Substitutions in an antibody Fv against a bacterial DUF4911 domain-containing protein

Target, the DUF4911 domain-containing protein: METLKILYRIPSQYIAYLKTTIESYDGMAVVTTVDPQAALVELKVSPGCETLIHELLDHLTIYENIPLTRIVRPGPNQP

Starting Fv, with heavy (HC) and light (LC) chains each numbered sequentially: VH: EVQLQQSGTVLARPGASVKMSCEASGYTSTRNFIHWVKQRPGQGLEWIGAIHPGSGVTSYIQKFKGKAKLTAVTSTTSVYMELSSLTNEDSAVYYCTLAEGLPLILYWGQGTLVTVSA VL: EIVLTQSPVTLSVTPGDSVSLSCRASRDIKIVLHWFQQTSHESPRLLIKYATTLVSGIPSRFSGSGSGTDFTLSINSVETEDFGMYFCQQNFGPHHTFGGGTKLEIK

All structures and binding effects described here are computed predictions, not laboratory measurements.

What does HC R31L + LC Y50R do to the starting design, our first reference? HC R31 in CDR-H1 grazes target E55, and LC Y50 in CDR-L2 rests against target Y63.

Prediction: Computed binding goes down sharply, and the mutant has no reliable placement on the target. Losing the contact between the tyrosines may matter, but the effects of the two substitutions cannot be separated here.

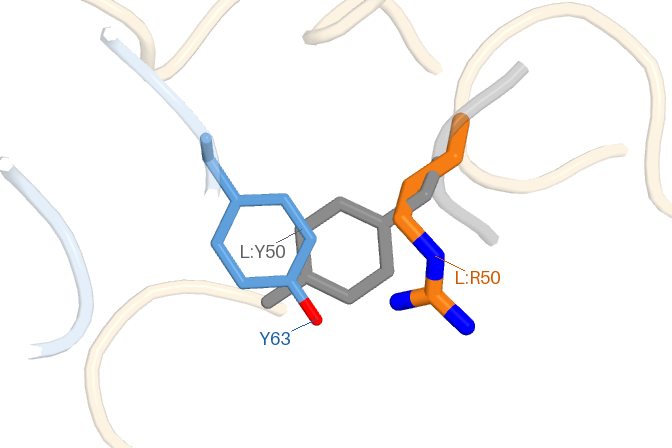
LC Y50R beside target Y63, with the old side chain gray, the new one orange and target residues blue. In every panel, a dashed line is a polar contact in that particular model; only those that persist from model to model count as bonds in the text.

How does HC S55G fare? This CDR-H2 serine lies at the fringe of target G48, C49 and L52.

Prediction: The substitution is expected to reduce affinity. Glycine makes no lasting target contact, though the serine's contacts are too faint to explain the result well.

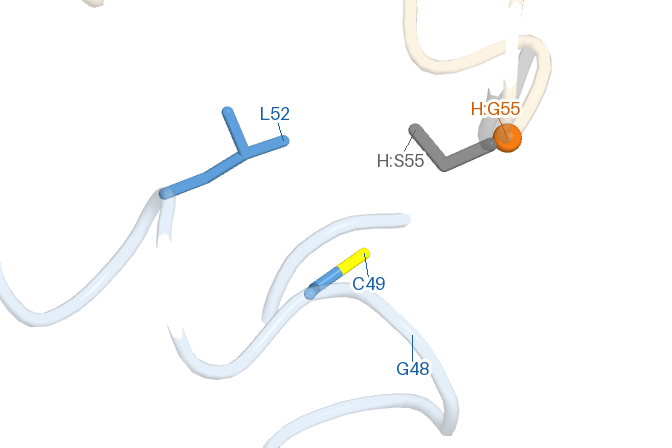
HC S55G near target G48, C49 and L52.

What follows from LC F92M, which replaces a CDR-L3 ring lying against target E64?

Prediction: The modelled interface improves, and this mutant becomes the reference. Methionine still meets target E64. Elsewhere, HC L102 gains a backbone hydrogen bond to target E55, while HC V57 loses touch with target L52. A flexible chain may fit beside the glutamate more easily than a rigid ring.

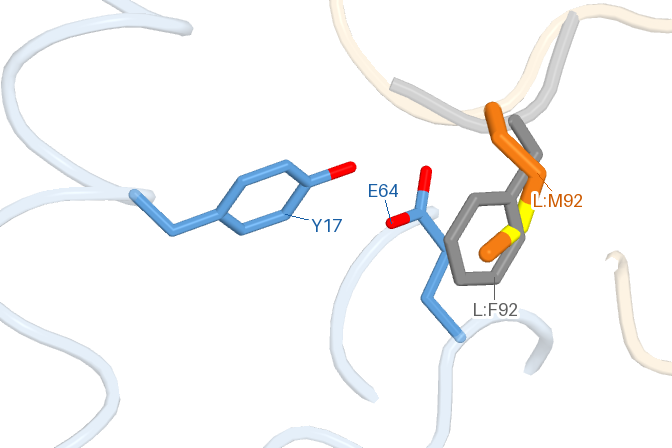
LC F92M with target Y17 and E64.

What happens with LC Y50Q, where the tyrosine against target Y63 becomes glutamine?

Prediction: A large reduction in affinity is expected, and no dependable bound arrangement emerges. Glutamine can form hydrogen bonds, but probably cannot replace the broad face of the ring.

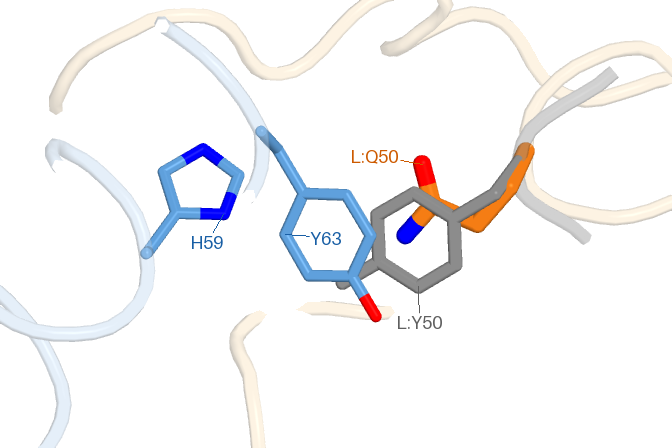
LC Y50Q with target H59 and Y63.

How does HC R31L + HC S59R compare? In the reference, HC R31 has no persistent target contact, while HC S59 in CDR-H2 hydrogen-bonds to the backbone of target S24 and touches target Y25.

Prediction: Computed binding is essentially unchanged, so the reference stays. Arginine lies against target S24 and Y25 and hydrogen-bonds to the latter. HC L102 gains packing with target L52 and E55 but loses its backbone bond to that glutamate. The bond from LC N91 to target H59 and the contact of LC P94 with target S24 also disappear, so gains and losses may cancel.

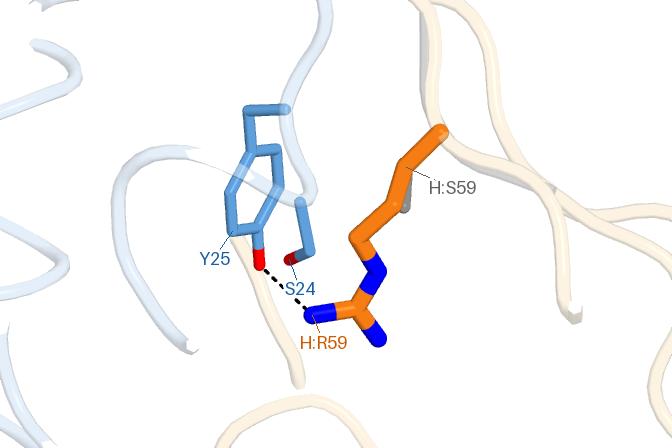
HC S59R with target S24 and Y25.

And HC S59K alone, replacing the same serine beside target S24 and Y25?

Prediction: Computed binding goes up, and the substitution joins the reference. Lysine touches both residues and hydrogen-bonds to target S24. HC L102 again trades its backbone bond for packing with target L52 and E55, and LC P94 shifts from target S24 to T20. Lysine may supply useful reach while disturbing its surroundings less than arginine's broad tip.

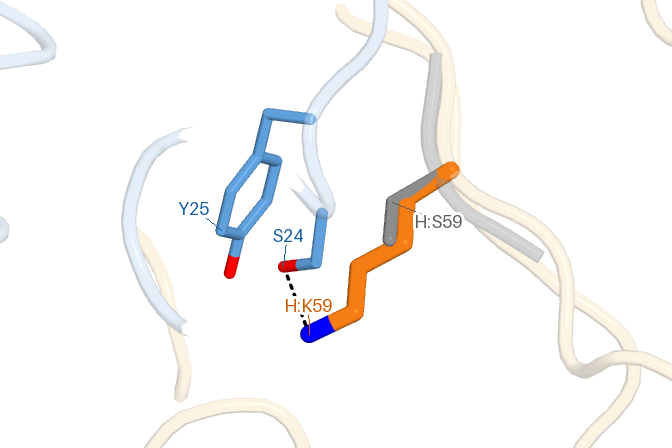
HC S59K with target S24 and Y25.

What is the effect of LC K30R, at a CDR-L1 lysine that leans on target E64?

Prediction: The modelled interface is about as good as before, and the reference is kept. Arginine retains the contact and adds a hydrogen bond to the backbone of target E64, which may gain little over bonding to water.

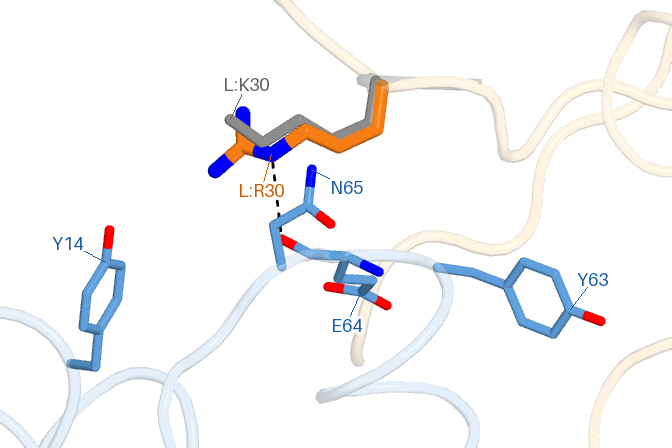
LC K30R with target Y14, Y63, E64 and N65.

What does HC T58A do, given that this CDR-H2 threonine hydrogen-bonds to target D26, backbone to backbone?

Prediction: The modelled interface deteriorates. The bond survives, so the contacts do not explain the loss. Threonine's branched side chain may help hold the local backbone in shape.

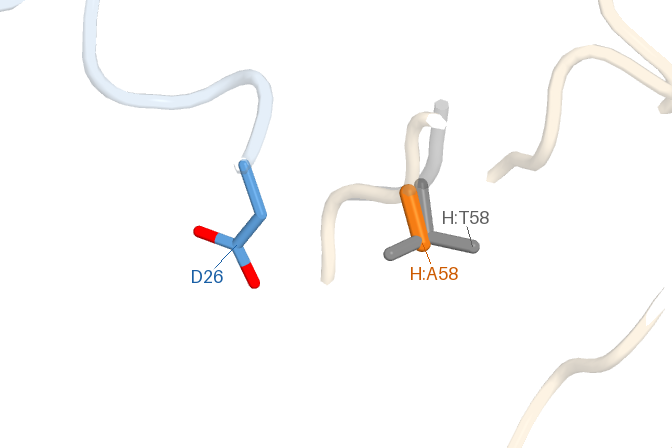
HC T58A with target D26.

How does LC Y50W fare, exchanging the tyrosine against target Y63 for a larger aromatic residue?

Prediction: Computed binding falls steeply, with no trustworthy docking. Taken with the glutamine mutant, this suggests that the site depends on tyrosine's particular size and shape.

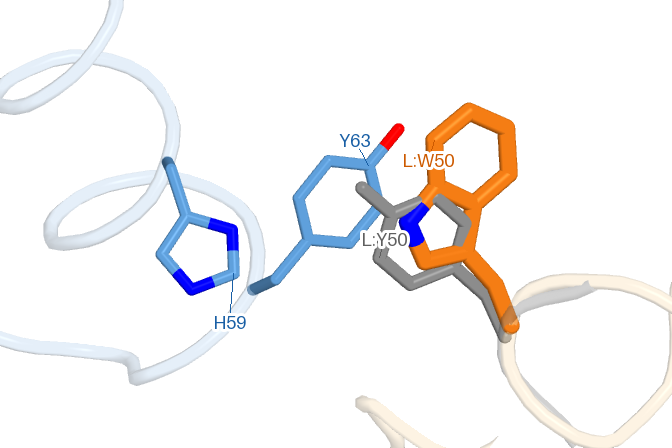
LC Y50W laid onto the earlier design's pose, with target H59 and Y63.

What about HC F33Y, which adds a hydroxyl to the CDR-H1 ring nestled against target Y25 and L52?

Prediction: This is expected to reduce affinity greatly, and the Fv's position becomes uncertain. The largely nonpolar patch may offer the hydroxyl neither room nor a bonding partner.

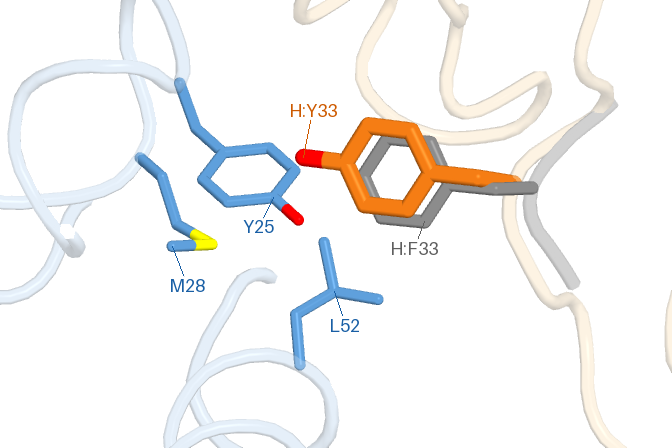
HC F33Y superimposed on the earlier design's pose, with target Y25, M28 and L52.

What comes of LC M92V, at the methionine alongside target E64?

Prediction: The modelled interface deteriorates markedly. Valine still touches target E64, and HC L102 loses contact with target E55, which seems too little to explain the drop. Branching close to the backbone may strain CDR-L3.

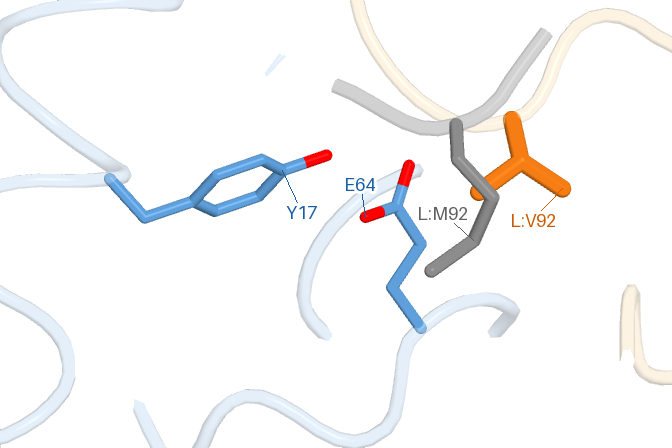
LC M92V with target Y17 and E64.

And LC M92K, replacing that same neighbor of target E64 with a positive residue?

Prediction: Computed binding holds level, and methionine stays in the reference. Lysine packs and forms a salt bridge with target E64 and hydrogen-bonds to target Y17, while HC L102 loses contact with target E55. A long, unbranched chain seems to fit, but the cost of taking charges out of water may offset the new bonds.

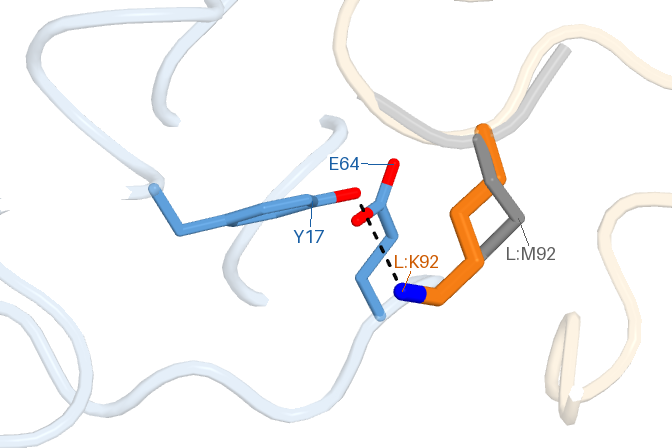
LC M92K with target Y17 and E64.

What happens when HC H52M replaces the CDR-H2 histidine resting on target L52?

Prediction: Computed binding drops a long way, and no convincing complex forms. Although methionine generally suits a leucine neighbor, the histidine's flat shape or polar nitrogens may be needed to organize this loop.

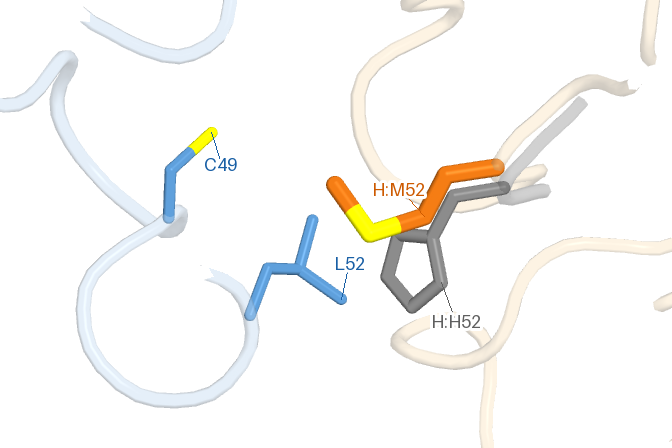
HC H52M laid onto the earlier design's pose, with target C49 and L52.

How does LC G93V compare, at a CDR-L3 glycine whose backbone hydrogen-bonds to target Y17 and E64?

Prediction: It is expected to reduce affinity. Valine keeps those bonds and reaches target T21 and L56, but HC L102 parts from target L52 and LC P94 from target T20. The added bulk may nudge other residues out of place.

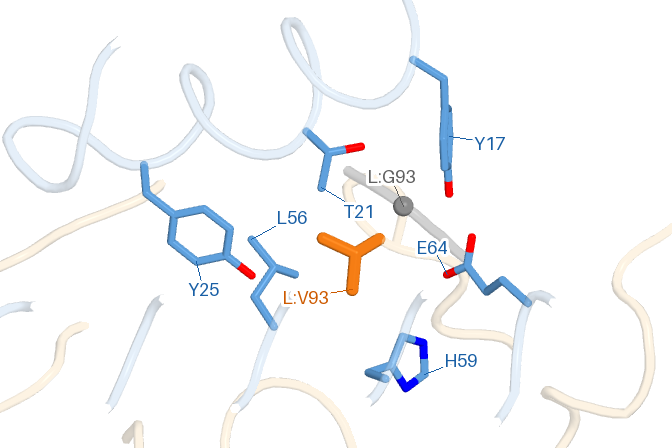
LC G93V with target Y17, T21, Y25, L56, H59 and E64.

What does HC F33R do in place of the phenylalanine against target Y25 and L52?

Prediction: The modelled interface deteriorates severely, leaving no well-defined binding mode. As with tyrosine, a polar group seems poorly suited to this patch, and burying a charge would be costly.

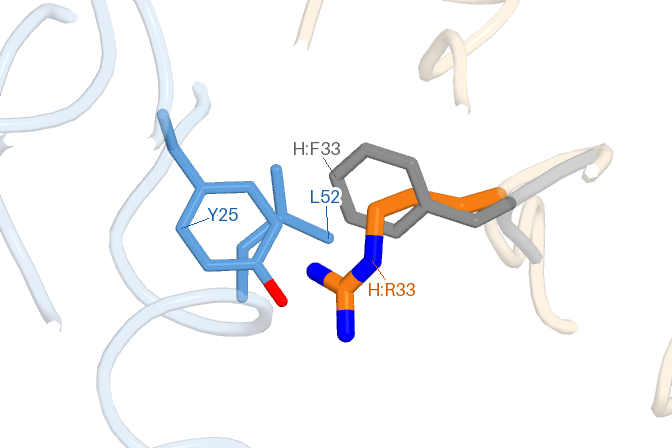
HC F33R overlaid on the earlier design's pose, with target Y25 and L52.

How does HC S55G fare in the present reference, where the serine only brushes target C49 and L52?

Prediction: Expected affinity is about the same, and the reference stands. Glycine has no stable target contact, and HC L102 loses its packing with target E55. The contrast with the earlier result suggests that this substitution's effect depends on the surrounding sequence.

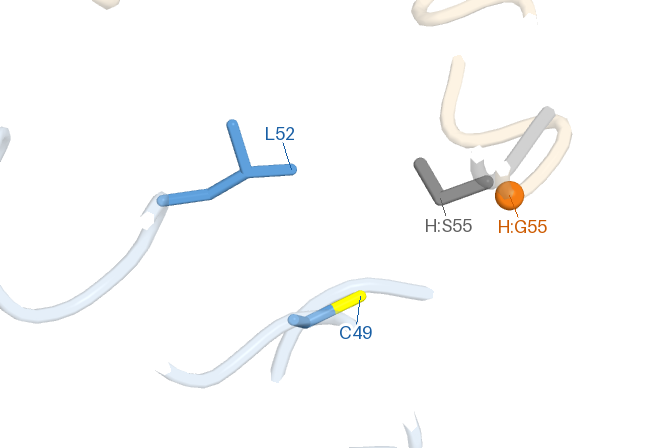
HC S55G with target C49 and L52.

What follows from HC P103L + LC K30R? The CDR-H3 proline sits against target H59, and the lysine against target E64.

Prediction: The pair is expected to enhance affinity, and both substitutions enter the reference. Leucine keeps the contact with target H59, while arginine touches target E64 and bonds to its backbone. Since LC K30R alone makes little difference, leucine may help through a better fit or a freer loop, but it is not tested alone and could depend on the arginine.

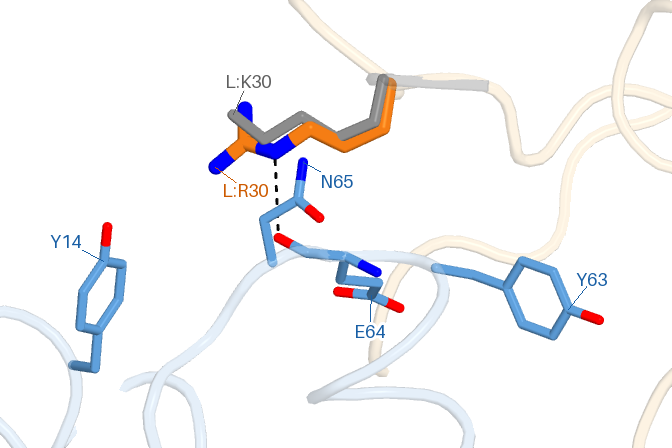
LC K30R with target Y14, Y63, E64 and N65.

What is the effect of HC V57Y, at a CDR-H2 valine tucked against target Y25 and M28?

Prediction: Computed binding goes down substantially. Tyrosine contacts target G27, M28 and C49 but not Y25, and HC L102 regains its backbone bond to target E55. The ring is probably too large for valine's place beside target Y25.

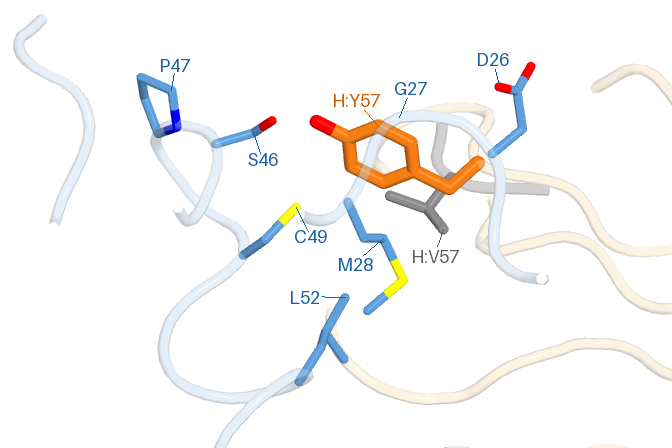
HC V57Y with target D26, G27, M28, S46, P47, C49 and L52.

The best design overall carries HC S59K + HC P103L + LC K30R + LC F92M. Its interface is confidently modelled, and its computed binding is far above that of the start.

Final Fv: VH: EVQLQQSGTVLARPGASVKMSCEASGYTSTRNFIHWVKQRPGQGLEWIGAIHPGSGVTKYIQKFKGKAKLTAVTSTTSVYMELSSLTNEDSAVYYCTLAEGLLLILYWGQGTLVTVSA VL: EIVLTQSPVTLSVTPGDSVSLSCRASRDIRIVLHWFQQTSHESPRLLIKYATTLVSGIPSRFSGSGSGTDFTLSINSVETEDFGMYFCQQNMGPHHTFGGGTKLEIK

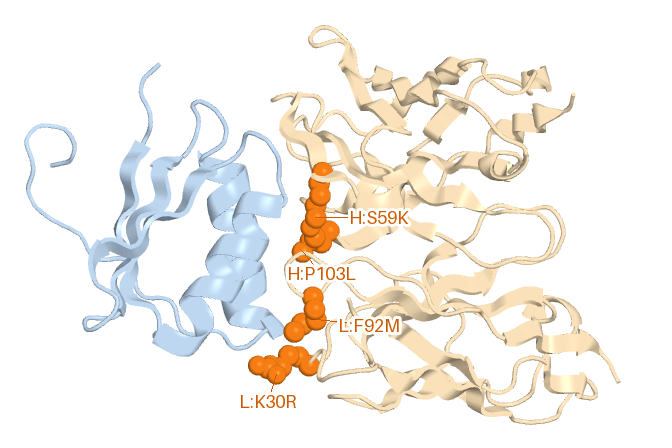
The whole final complex, with the target pale blue, the binder pale orange and side chains that differ from the start as orange spheres.

Around target Y25, M28, L52 and L56, the predictions favor closely fitted, mostly nonpolar side chains: phenylalanine at HC 33, histidine at HC 52, a compact valine at HC 57 and leucine at HC 102, which is never varied. Beside this patch, they favor threonine at HC 58, whose backbone pairs with target D26, and lysine at HC 59 reaching target S24.

Around target H59, Y63 and E64, they favor tyrosine at LC 50, a long, unbranched residue such as methionine or lysine at LC 92, glycine at LC 93, and leucine at HC 103 together with arginine at LC 30.

They argue against added polarity at HC 33, extra bulk at HC 57 or LC 93, valine at LC 92, and replacing the rings at HC 52 and LC 50. An extra hydrogen bond or salt bridge does not by itself ensure better computed binding, and fitting the target's shape appears to matter more.